# Side-chain replacements in an antibody Fv against Cmr5

The target was the CRISPR type III-B/RAMP module-associated protein Cmr5, from Cyanophyceae.

Target sequence: MTFDPRTIATPVYEALSGLRTQYNNQDARLKEQKSQAVELYTYLSTWGIMRLKAEETALSQDGKKDVVKKYFACLEQLSEIKNLANSDGLKTLKTLGTDEYLGLTGLGLTVAQEFSFWANAIYHDIKGE

Starting Fv sequence: VH: QVQLQESGPGLVKPSETLSLTCTVSGFSVSNDFAHWVRQAPGKGLEWLGVIVNAWYYFYNTPFTSRLTISVDTSKNQFSLKLSSVTAADTAVYYCARLHPFLDHHWGQGTLVTVSS VL: EIVLTQSPDFQSVTPKEKVTITCRASQSVGTFLHWYQQKPDQSPKLLIKHATTLESGIPSRFSGSGSGTDFTLTINSLEAEDAATYYCQQDKVDLRTFGQGTKLEIK

Computed backbone of the complex, before any changes:
Amino acid sequence: MTFDPRTIATPVYEALSGLRTQYNNQDARLKEQKSQAVELYTYLSTWGIMRLKAEETALSQDGKKDVVKKYFACLEQLSEIKNLANSDGLKTLKTLGTDEYLGLTGLGLTVAQEFSFWANAIYHDIKGE
Amino acid sequence: QVQLQESGPGLVKPSETLSLTCTVSGFSVSNDFAHWVRQAPGKGLEWLGVIVNAWYYFYNTPFTSRLTISVDTSKNQFSLKLSSVTAADTAVYYCARLHPFLDHHWGQGTLVTVSS
Amino acid sequence: EIVLTQSPDFQSVTPKEKVTITCRASQSVGTFLHWYQQKPDQSPKLLIKHATTLESGIPSRFSGSGSGTDFTLTINSLEAEDAATYYCQQDKVDLRTFGQGTKLEIK
């Protein structure tokens, strides 16, 4: 698999555009979505991908959950690691070999940067939290 | 109020570079979608490319070798350069803001003629 | 690349008639399909966004329907001022495309 940065941009644009369409006119939820998306890189670089996956169920704000779910859907698509985006995702992460986990973390940081980038454009009219 | 205005030469010689500038107000090129679209006389709309957040650009596939979109964020302007032009590049050129969720706005368009 | 194919390419129409224009996408665009009206020597004007949402200031005789790959623009009682070329446009992906256009003329 070849990871051209431009190859990552299109799936992330589609994910965030799709998400905003789904929750059109729900301003509070859109604000939560933007807040999570713009902070994904910082969160991932501070806490790691295992902790971020746990937030998918642990976060109290539905809009933040929305973004974490889309993030792992994009990451699964791009990494081709099965059962990453579904409810077995933590189990999948725990069972990865060391080299796979390190590679996934690197891709994960790049995808998080794309989420933050696209969120600033797609949600620019929405004030974050 | 969002406004876009194209400016630049209306006549370009074959093999030279077509160059246009779009001056915008009412939105910042630093956090939006800024597009170039053209329309040959009697023909349909043709999307050329976009610059997003003043940084990330995408070009329509046939133009990847000839097209450059650039930005001057201090002037809130973005520009088009199309190299090696032929008569087929004669068109009205529009700059536009085509955000997937916000309103679409278009410049008035400027005719560029490629002629000897 | 997502190709948008409009039908018909042109149509001559009597005032007060109902007009239907279709747009077919080569792959699903969900609801990321927009309709433009363009009159001679004017910039394109957005009529319908996201397949069905009428833009502010656009007459209610215009409506849009569809999702996925098949979309329709309807003018329920054509007026003389509706003589124009109509385009569909998708932004499902960052590489935008337009349909080839449908020209309406008044008989």
């Amino acid at each position: 698999m070849t990871f051209d940065p431009r190859t990552i941009a299109t799936p992330v644009y589609e994910a965030l555009s799709g998400l905003r369409t789904q929750y059109n006119n729900q301003d509070a939820r859109l604000k939560e979505q933007k807040s999570q998306a713009v902070e994904l890189y910082t969160y991932l670089s501070t806490w790691g991908i295992m902790r971020l996956k746990a937030e998918e169920t642990a976060l109290s704000q539905d809009g933040k959950k929305d973004v974490v779910k889309k993030y792992f859907a994009c990451l699964e698509q791009l990494s081709e690691i099965k059962n990453l985006a579904n409810s077995d995702g933590l189990k999948t992460l725990k069972t990865l070999g060391t080299d796979e986990y390190l590679g996934l973390t690197g891709l994960g940081l790049t995808v998080a940067q794309e989420f933050s980038f696209w969120a600033n454009a797609i949600y620019h009219d929405i004030k974050g939290e | 109020q969002v406004q876009l205005q194209e400016s630049g030469p209306g006549l370009v010689k074959p093999s030279e570079t077509l160059s246009l500038t779009c001056t915008v107000s009412g939105f910042s090129v630093s956090n939006d979608f800024a597009h170039w679209v053209r329309q040959a006389p009697g023909k349909g709309l043709e999307w050329l490319g976009v610059i997003v957040n003043a940084w990330y650009y995408f070009y329509n596939t046939p133009f990847t070798s000839r097209l450059t979109i650039s930005v001057d964020t201090s002037k809130n302007q973005f520009s088009l350069k199309l190299s090696s032009v032929t008569a087929a590049d004669t068109a009205v050129y529009y700059c536009a803001r085509l955000h997937p969720f916000l309103d679409h706005h278009w410049g008035q368009g400027t005719l560029v003629t490629v002629s000897s | 690349e997502i190709v948008l194919t409009q039908s018909p390419d042109f149509q001559s129409v009597t005032p007060k008639e109902k007009v239907t224009i279709t747009c077919r996408a080569s792959q699903s665009v969900g609801t990321f399909l927009h309709w433009y009206q363009q009159k001679p020597d004017q910039s394109p004007k957005l009529l319908i966004k996201h397949a069905t949402t009428l833009e502010s200031g656009i007459p209610s005789r215009f409506s849009g329907s569809g999702s996925g790959t098949d979309f329709t623009l309807t003018i329920n009682s054509l007026e003389a001022e509706d003589a124009a070329t109509y385009y569909c446009q998708q932004d499902k992906v960052d590489l935008r495309t337009f349909g080839q256009g449908t020209k309406l003329e008044i008989k």

Every structure and binding effect described here was inferred by computation, and none was observed in an experiment.

## The heavy-chain loops

The first variant carried heavy-chain W55R (numbering runs sequentially along each chain), replacing a CDR-H2 tryptophan that rested against target F117. Once it was adopted, the Fv was predicted to bind more tightly, and the variant became the incumbent, the best design so far.

Arginine still lay against F117, although heavy-chain D32, F33 and N53 each lost an interaction. A positive side chain can pair well with an aromatic ring, which may explain the gain.

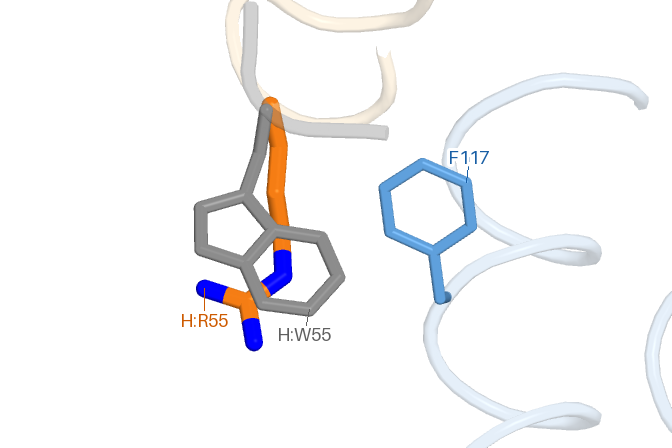
Heavy-chain W55R beside target F117, with the old side chain gray, the new one orange and the target blue. Each close-up shows one of several predicted models, with close polar atoms joined by dashes; the text goes by what most predictions agree on, which may be fewer bonds.

Heavy-chain F101Y added a hydroxyl to a CDR-H3 ring nestled among target S17, R20, T21 and I122. Given this replacement, the expected binding was greatly diminished, and the incumbent stayed. Tyrosine kept only the contact with R20, suggesting that the site could not accommodate the extra polar group without displacing the ring.

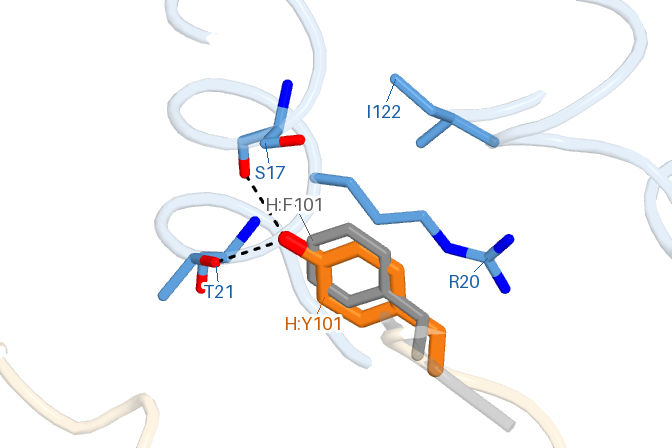
Heavy-chain F101Y with target S17, R20, T21 and I122.

## The aromatic residues of CDR-L1 and CDR-H1

Light-chain F32Y altered a CDR-L1 phenylalanine that leaned on target S17. Taken on its own, it appeared to disfavor binding in the model and was set aside. The pose shifted, and tyrosine only grazed target S17, G18 and T21, perhaps because the hydroxyl did not fit the earlier arrangement.

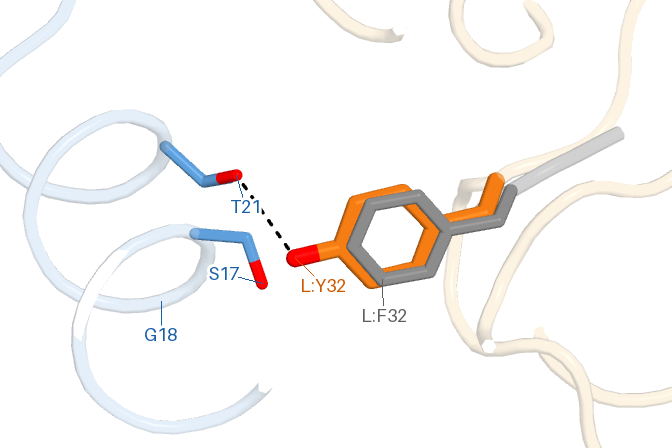
Light-chain F32Y with target S17, G18 and T21, the old binder superimposed on the new pose.

Heavy-chain F33V put valine in place of a CDR-H1 ring that touched target Y13, W118 and A121. With this replacement, predicted binding weakened sharply, so phenylalanine was retained. The variant could not be placed on the target with confidence. A short, branched side chain probably could not span the helical residues that the ring had bridged.

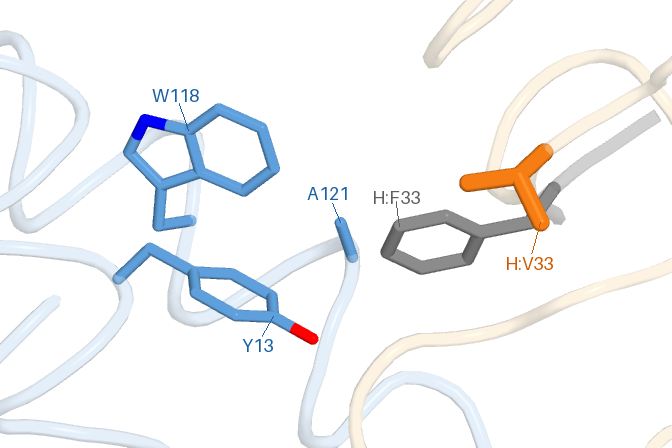
Heavy-chain F33V superimposed on the earlier design's pose, with target Y13, W118 and A121.

## CDR-L3 and CDR-H2 around target Y13, F117 and W118

Light-chain D94L replaced a CDR-L3 aspartate that, in the incumbent, only brushed target R6 and T10. With leucine installed, the Fv was predicted to be a superior binder, and D94L was carried forward alongside heavy-chain W55R.

Leucine settled against target A9, Y13 and W118, and light-chain R96 regained a hydrogen bond to Y13 seen in the starting design. The likely benefit came from covering a hydrophobic patch with a nonpolar side chain, where a carboxylate would have been costly to bury.

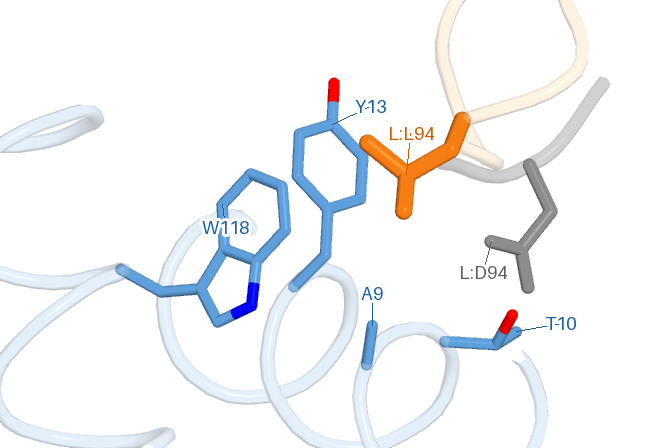
Light-chain D94L with target A9, T10, Y13 and W118, the old binder superimposed on the new pose.

Light-chain D91L changed another CDR-L3 aspartate, one whose backbone formed a hydrogen bond with target Y13. Once the replacement was made, the Fv was predicted to bind as before, and the incumbent stood. The bond persisted, as might be expected for an interaction that did not use the side chain.

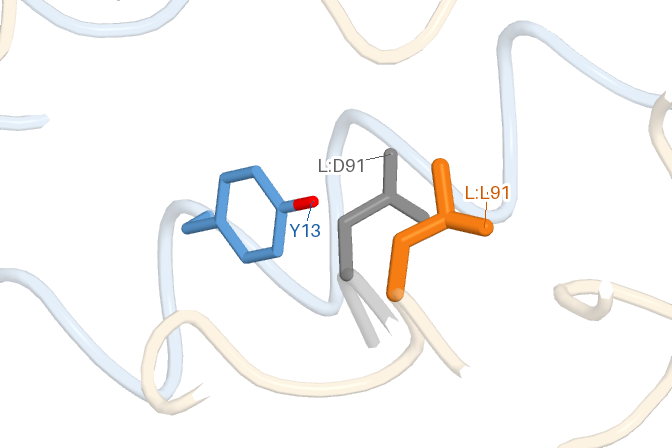
Light-chain D91L beside target Y13.

Heavy-chain F58S removed a CDR-H2 ring that lay against target R6 and W118. Given serine here, the model expected essentially unaltered binding, and the replacement was not kept. Serine made no lasting contact with the target, so the ring's packing seemed to have contributed little.

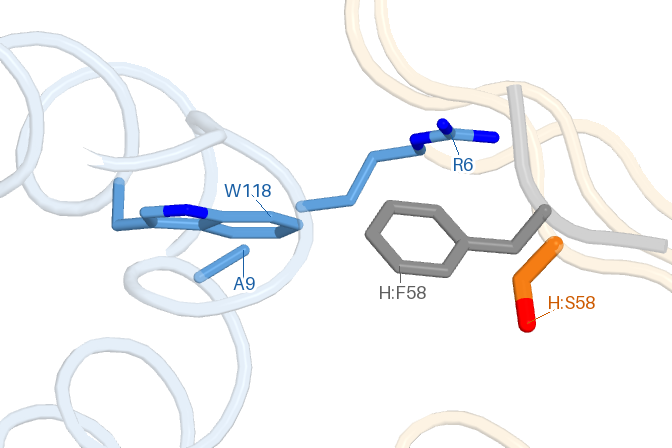
Heavy-chain F58S with target R6, A9 and W118.

Light-chain D91E lengthened the aspartate whose backbone bonded to target Y13, while preserving its charge. Taken on its own, it appeared neutral for computed binding, and aspartate stayed. The hydrogen bond survived again. With aspartate, glutamate and leucine faring alike, the side chain here probably mattered little.

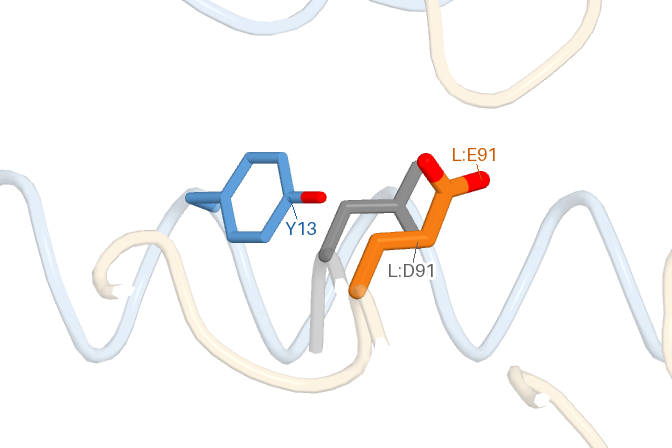
Light-chain D91E beside target Y13.

Heavy-chain N53H replaced a CDR-H2 asparagine in contact with target F117 and A121. With histidine, predicted binding held steady, leaving the incumbent in place. The new ring met the same residues and apparently offered nothing beyond what the amide had supplied.

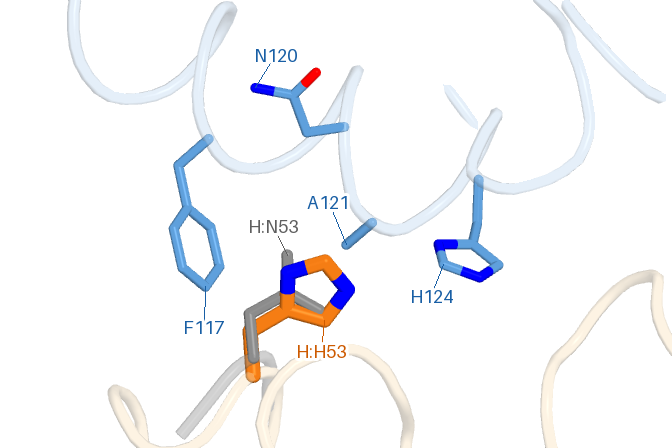
Heavy-chain N53H with target F117, N120, A121 and H124.

Light-chain K92Y exchanged a CDR-L3 lysine that skimmed target Y13 and E14. With tyrosine installed, the Fv was modelled as a roughly equivalent binder, and lysine was retained. Tyrosine reached those residues just as faintly, suggesting a position too peripheral for either charge or ring to count.

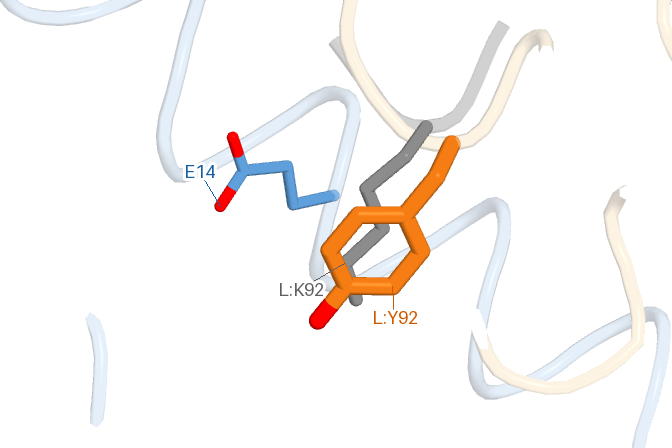
Light-chain K92Y beside target E14.

Heavy-chain Y56G stripped away a CDR-H2 side chain that lay across target E114, F117 and W118 and formed a hydrogen bond with E114. Once glycine was in place, the Fv was predicted to bind much as before, and the incumbent was unchanged.

Glycine made only glancing contact with F117, while heavy-chain F58 picked up a contact with target A9. That may have compensated in part, but the contacts did not fully explain why so large a deletion was tolerated.

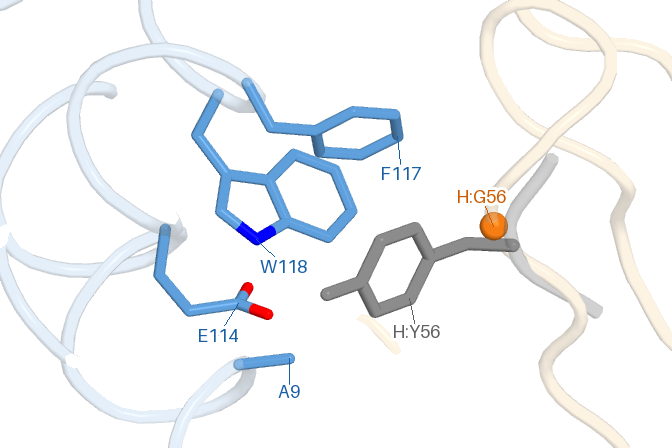
Heavy-chain Y56G with target A9, E114, F117 and W118.

## CDR-H1 and CDR-L3

Heavy-chain F33V was tried again, now alongside light-chain L94, with the original ring still touching target Y13, W118 and A121. Given valine, expected binding was again greatly diminished, and the variant was dropped. Valine held no stable contact with the target. Light-chain L94 evidently could not stand in for the ring, despite also touching Y13 and W118.

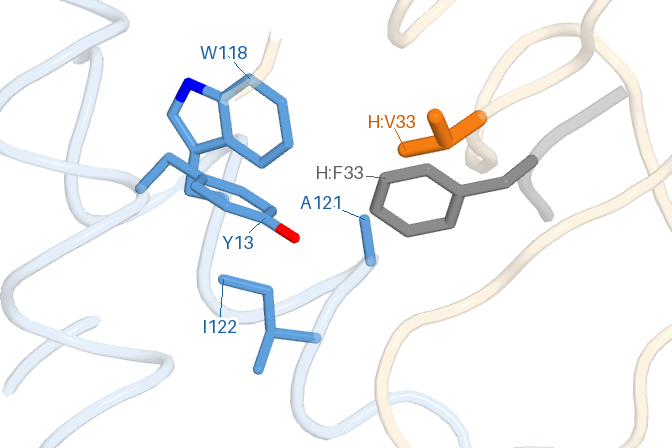
Heavy-chain F33V with target Y13, W118, A121 and I122.

Light-chain L94K put a positive charge where leucine covered target A9, Y13 and W118. Taken on its own, it appeared to disfavor predicted binding strongly, so leucine remained.

Lysine touched the same residues and added a hydrogen bond to target T10, and heavy-chain D32 gained one to target H124. The contacts alone therefore did not explain the loss. Pulling a charge out of water onto a hydrophobic patch plausibly cost more than those bonds repaid, which would also fit leucine's advantage over aspartate.

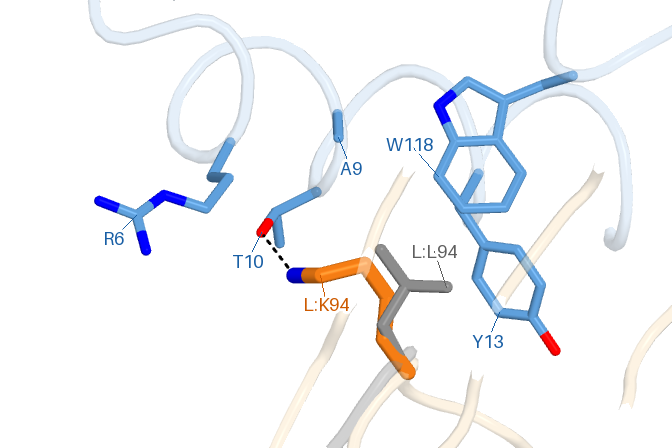
Light-chain L94K with target R6, A9, T10, Y13 and W118.

Heavy-chain A34L enlarged a CDR-H1 alanine that had no persistent contact with the target. With this replacement, predicted binding improved, and the variant became the incumbent. Leucine did not engage the target either, so direct contacts offered no explanation. It may have filled space within the antibody and steadied the loop bearing heavy-chain F33.

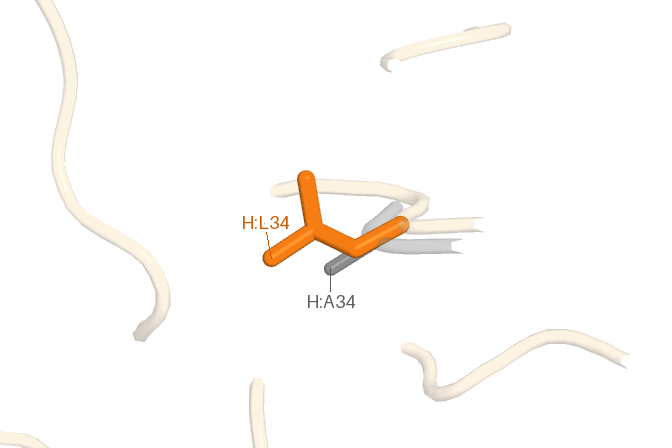
Heavy-chain A34L, with no target residue near enough to be drawn.

## The CDR3 loops and CDR-H2

Heavy-chain F101T put a small polar residue in place of the CDR-H3 ring that sat among target S17, R20, T21 and I122. With threonine installed, the Fv was predicted to be an inferior binder, and phenylalanine was kept.

Threonine reached R20 and T21 but lost S17 and I122. Heavy-chain N31 and D32 gained hydrogen bonds to target H124 and heavy-chain F33 met I122, while heavy-chain Y56 lost touch with target P5. Together with the tyrosine variant, this suggested a site suited to a nonpolar ring of phenylalanine's size.

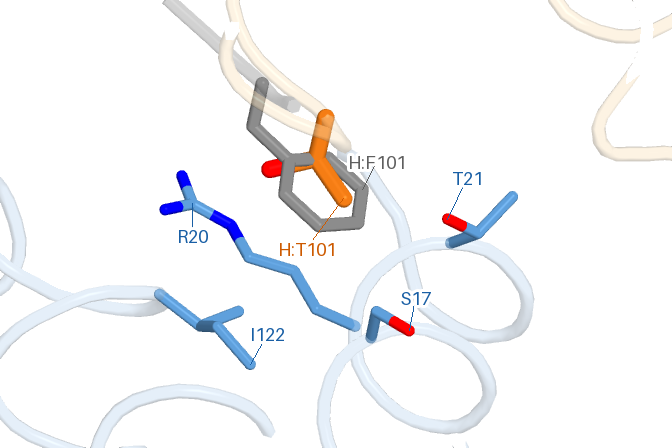
Heavy-chain F101T with target S17, R20, T21 and I122.

Light-chain R96Q shortened and neutralized the CDR-L3 arginine that formed a hydrogen bond with target Y13. Once glutamine was introduced, the Fv was computed to bind about as before, and the incumbent held. Glutamine had no consistent contact with the target. The lost bond was probably worth little, since water can often satisfy such polar groups equally well.

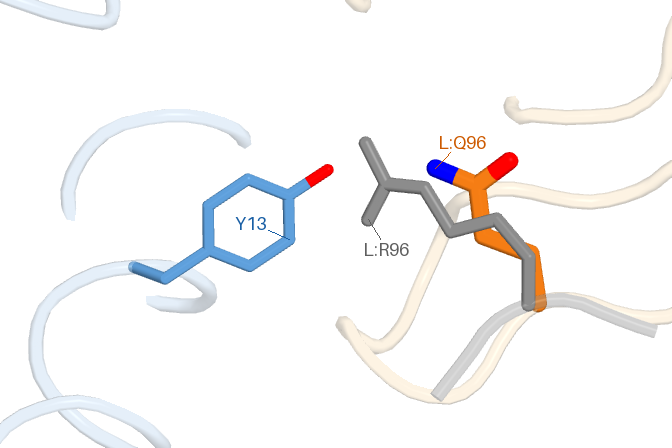
Light-chain R96Q beside target Y13.

Heavy-chain N53F placed a nonpolar ring where the CDR-H2 asparagine met target F117 and A121. Given this replacement, the model expected largely unaltered binding, and asparagine stayed. Phenylalanine kept those contacts and extended to target H124, while heavy-chain F58 came away from target W118. As with histidine, the position seemed to accept a larger residue without rewarding it.

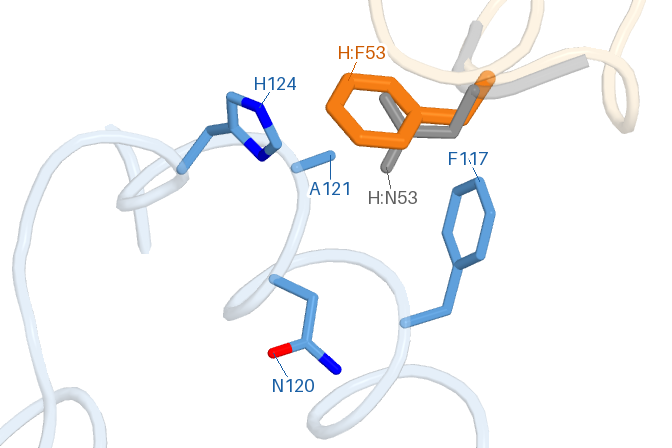
Heavy-chain N53F with target F117, N120, A121 and H124.

## The whole interface

The best design combined heavy-chain W55R and A34L with light-chain D94L. It was predicted to bind far better than the starting Fv, and its interface was modelled with confidence.

Final Fv sequence: VH: QVQLQESGPGLVKPSETLSLTCTVSGFSVSNDFLHWVRQAPGKGLEWLGVIVNARYYFYNTPFTSRLTISVDTSKNQFSLKLSSVTAADTAVYYCARLHPFLDHHWGQGTLVTVSS VL: EIVLTQSPDFQSVTPKEKVTITCRASQSVGTFLHWYQQKPDQSPKLLIKHATTLESGIPSRFSGSGSGTDFTLTINSLEAEDAATYYCQQDKVLLRTFGQGTKLEIK

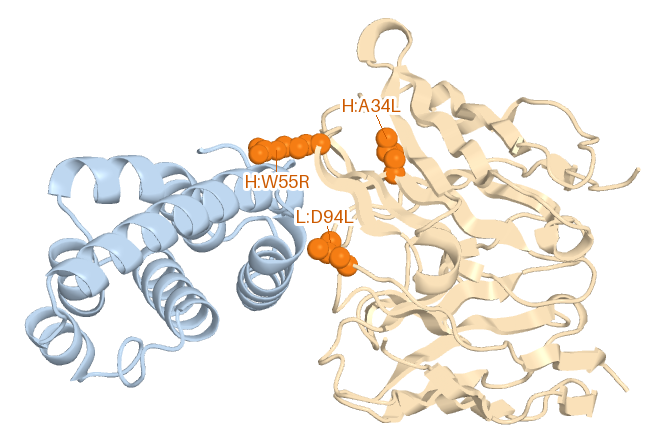
The final complex, with the target pale blue, the binder pale orange and the side chains that differ from the start as orange spheres.

Above all, the predictions favored nonpolar cover for target Y13 and W118, supplied by phenylalanine at heavy-chain 33 and leucine at light-chain 94. Near target S17 and T21, they favored phenylalanine at both heavy-chain 101 and light-chain 32. They also preferred arginine to tryptophan at heavy-chain 55, against target F117, and leucine to alanine at heavy-chain 34, away from direct contact. Heavy-chain 53, 56 and 58 and light-chain 91, 92 and 96 tolerated the individual replacements tried, even some that removed a hydrogen bond.

The choices to avoid, by these predictions, were a charge of either sign at light-chain 94, a small side chain at heavy-chain 33 or 101, and a hydroxyl on the ring at heavy-chain 101 or light-chain 32.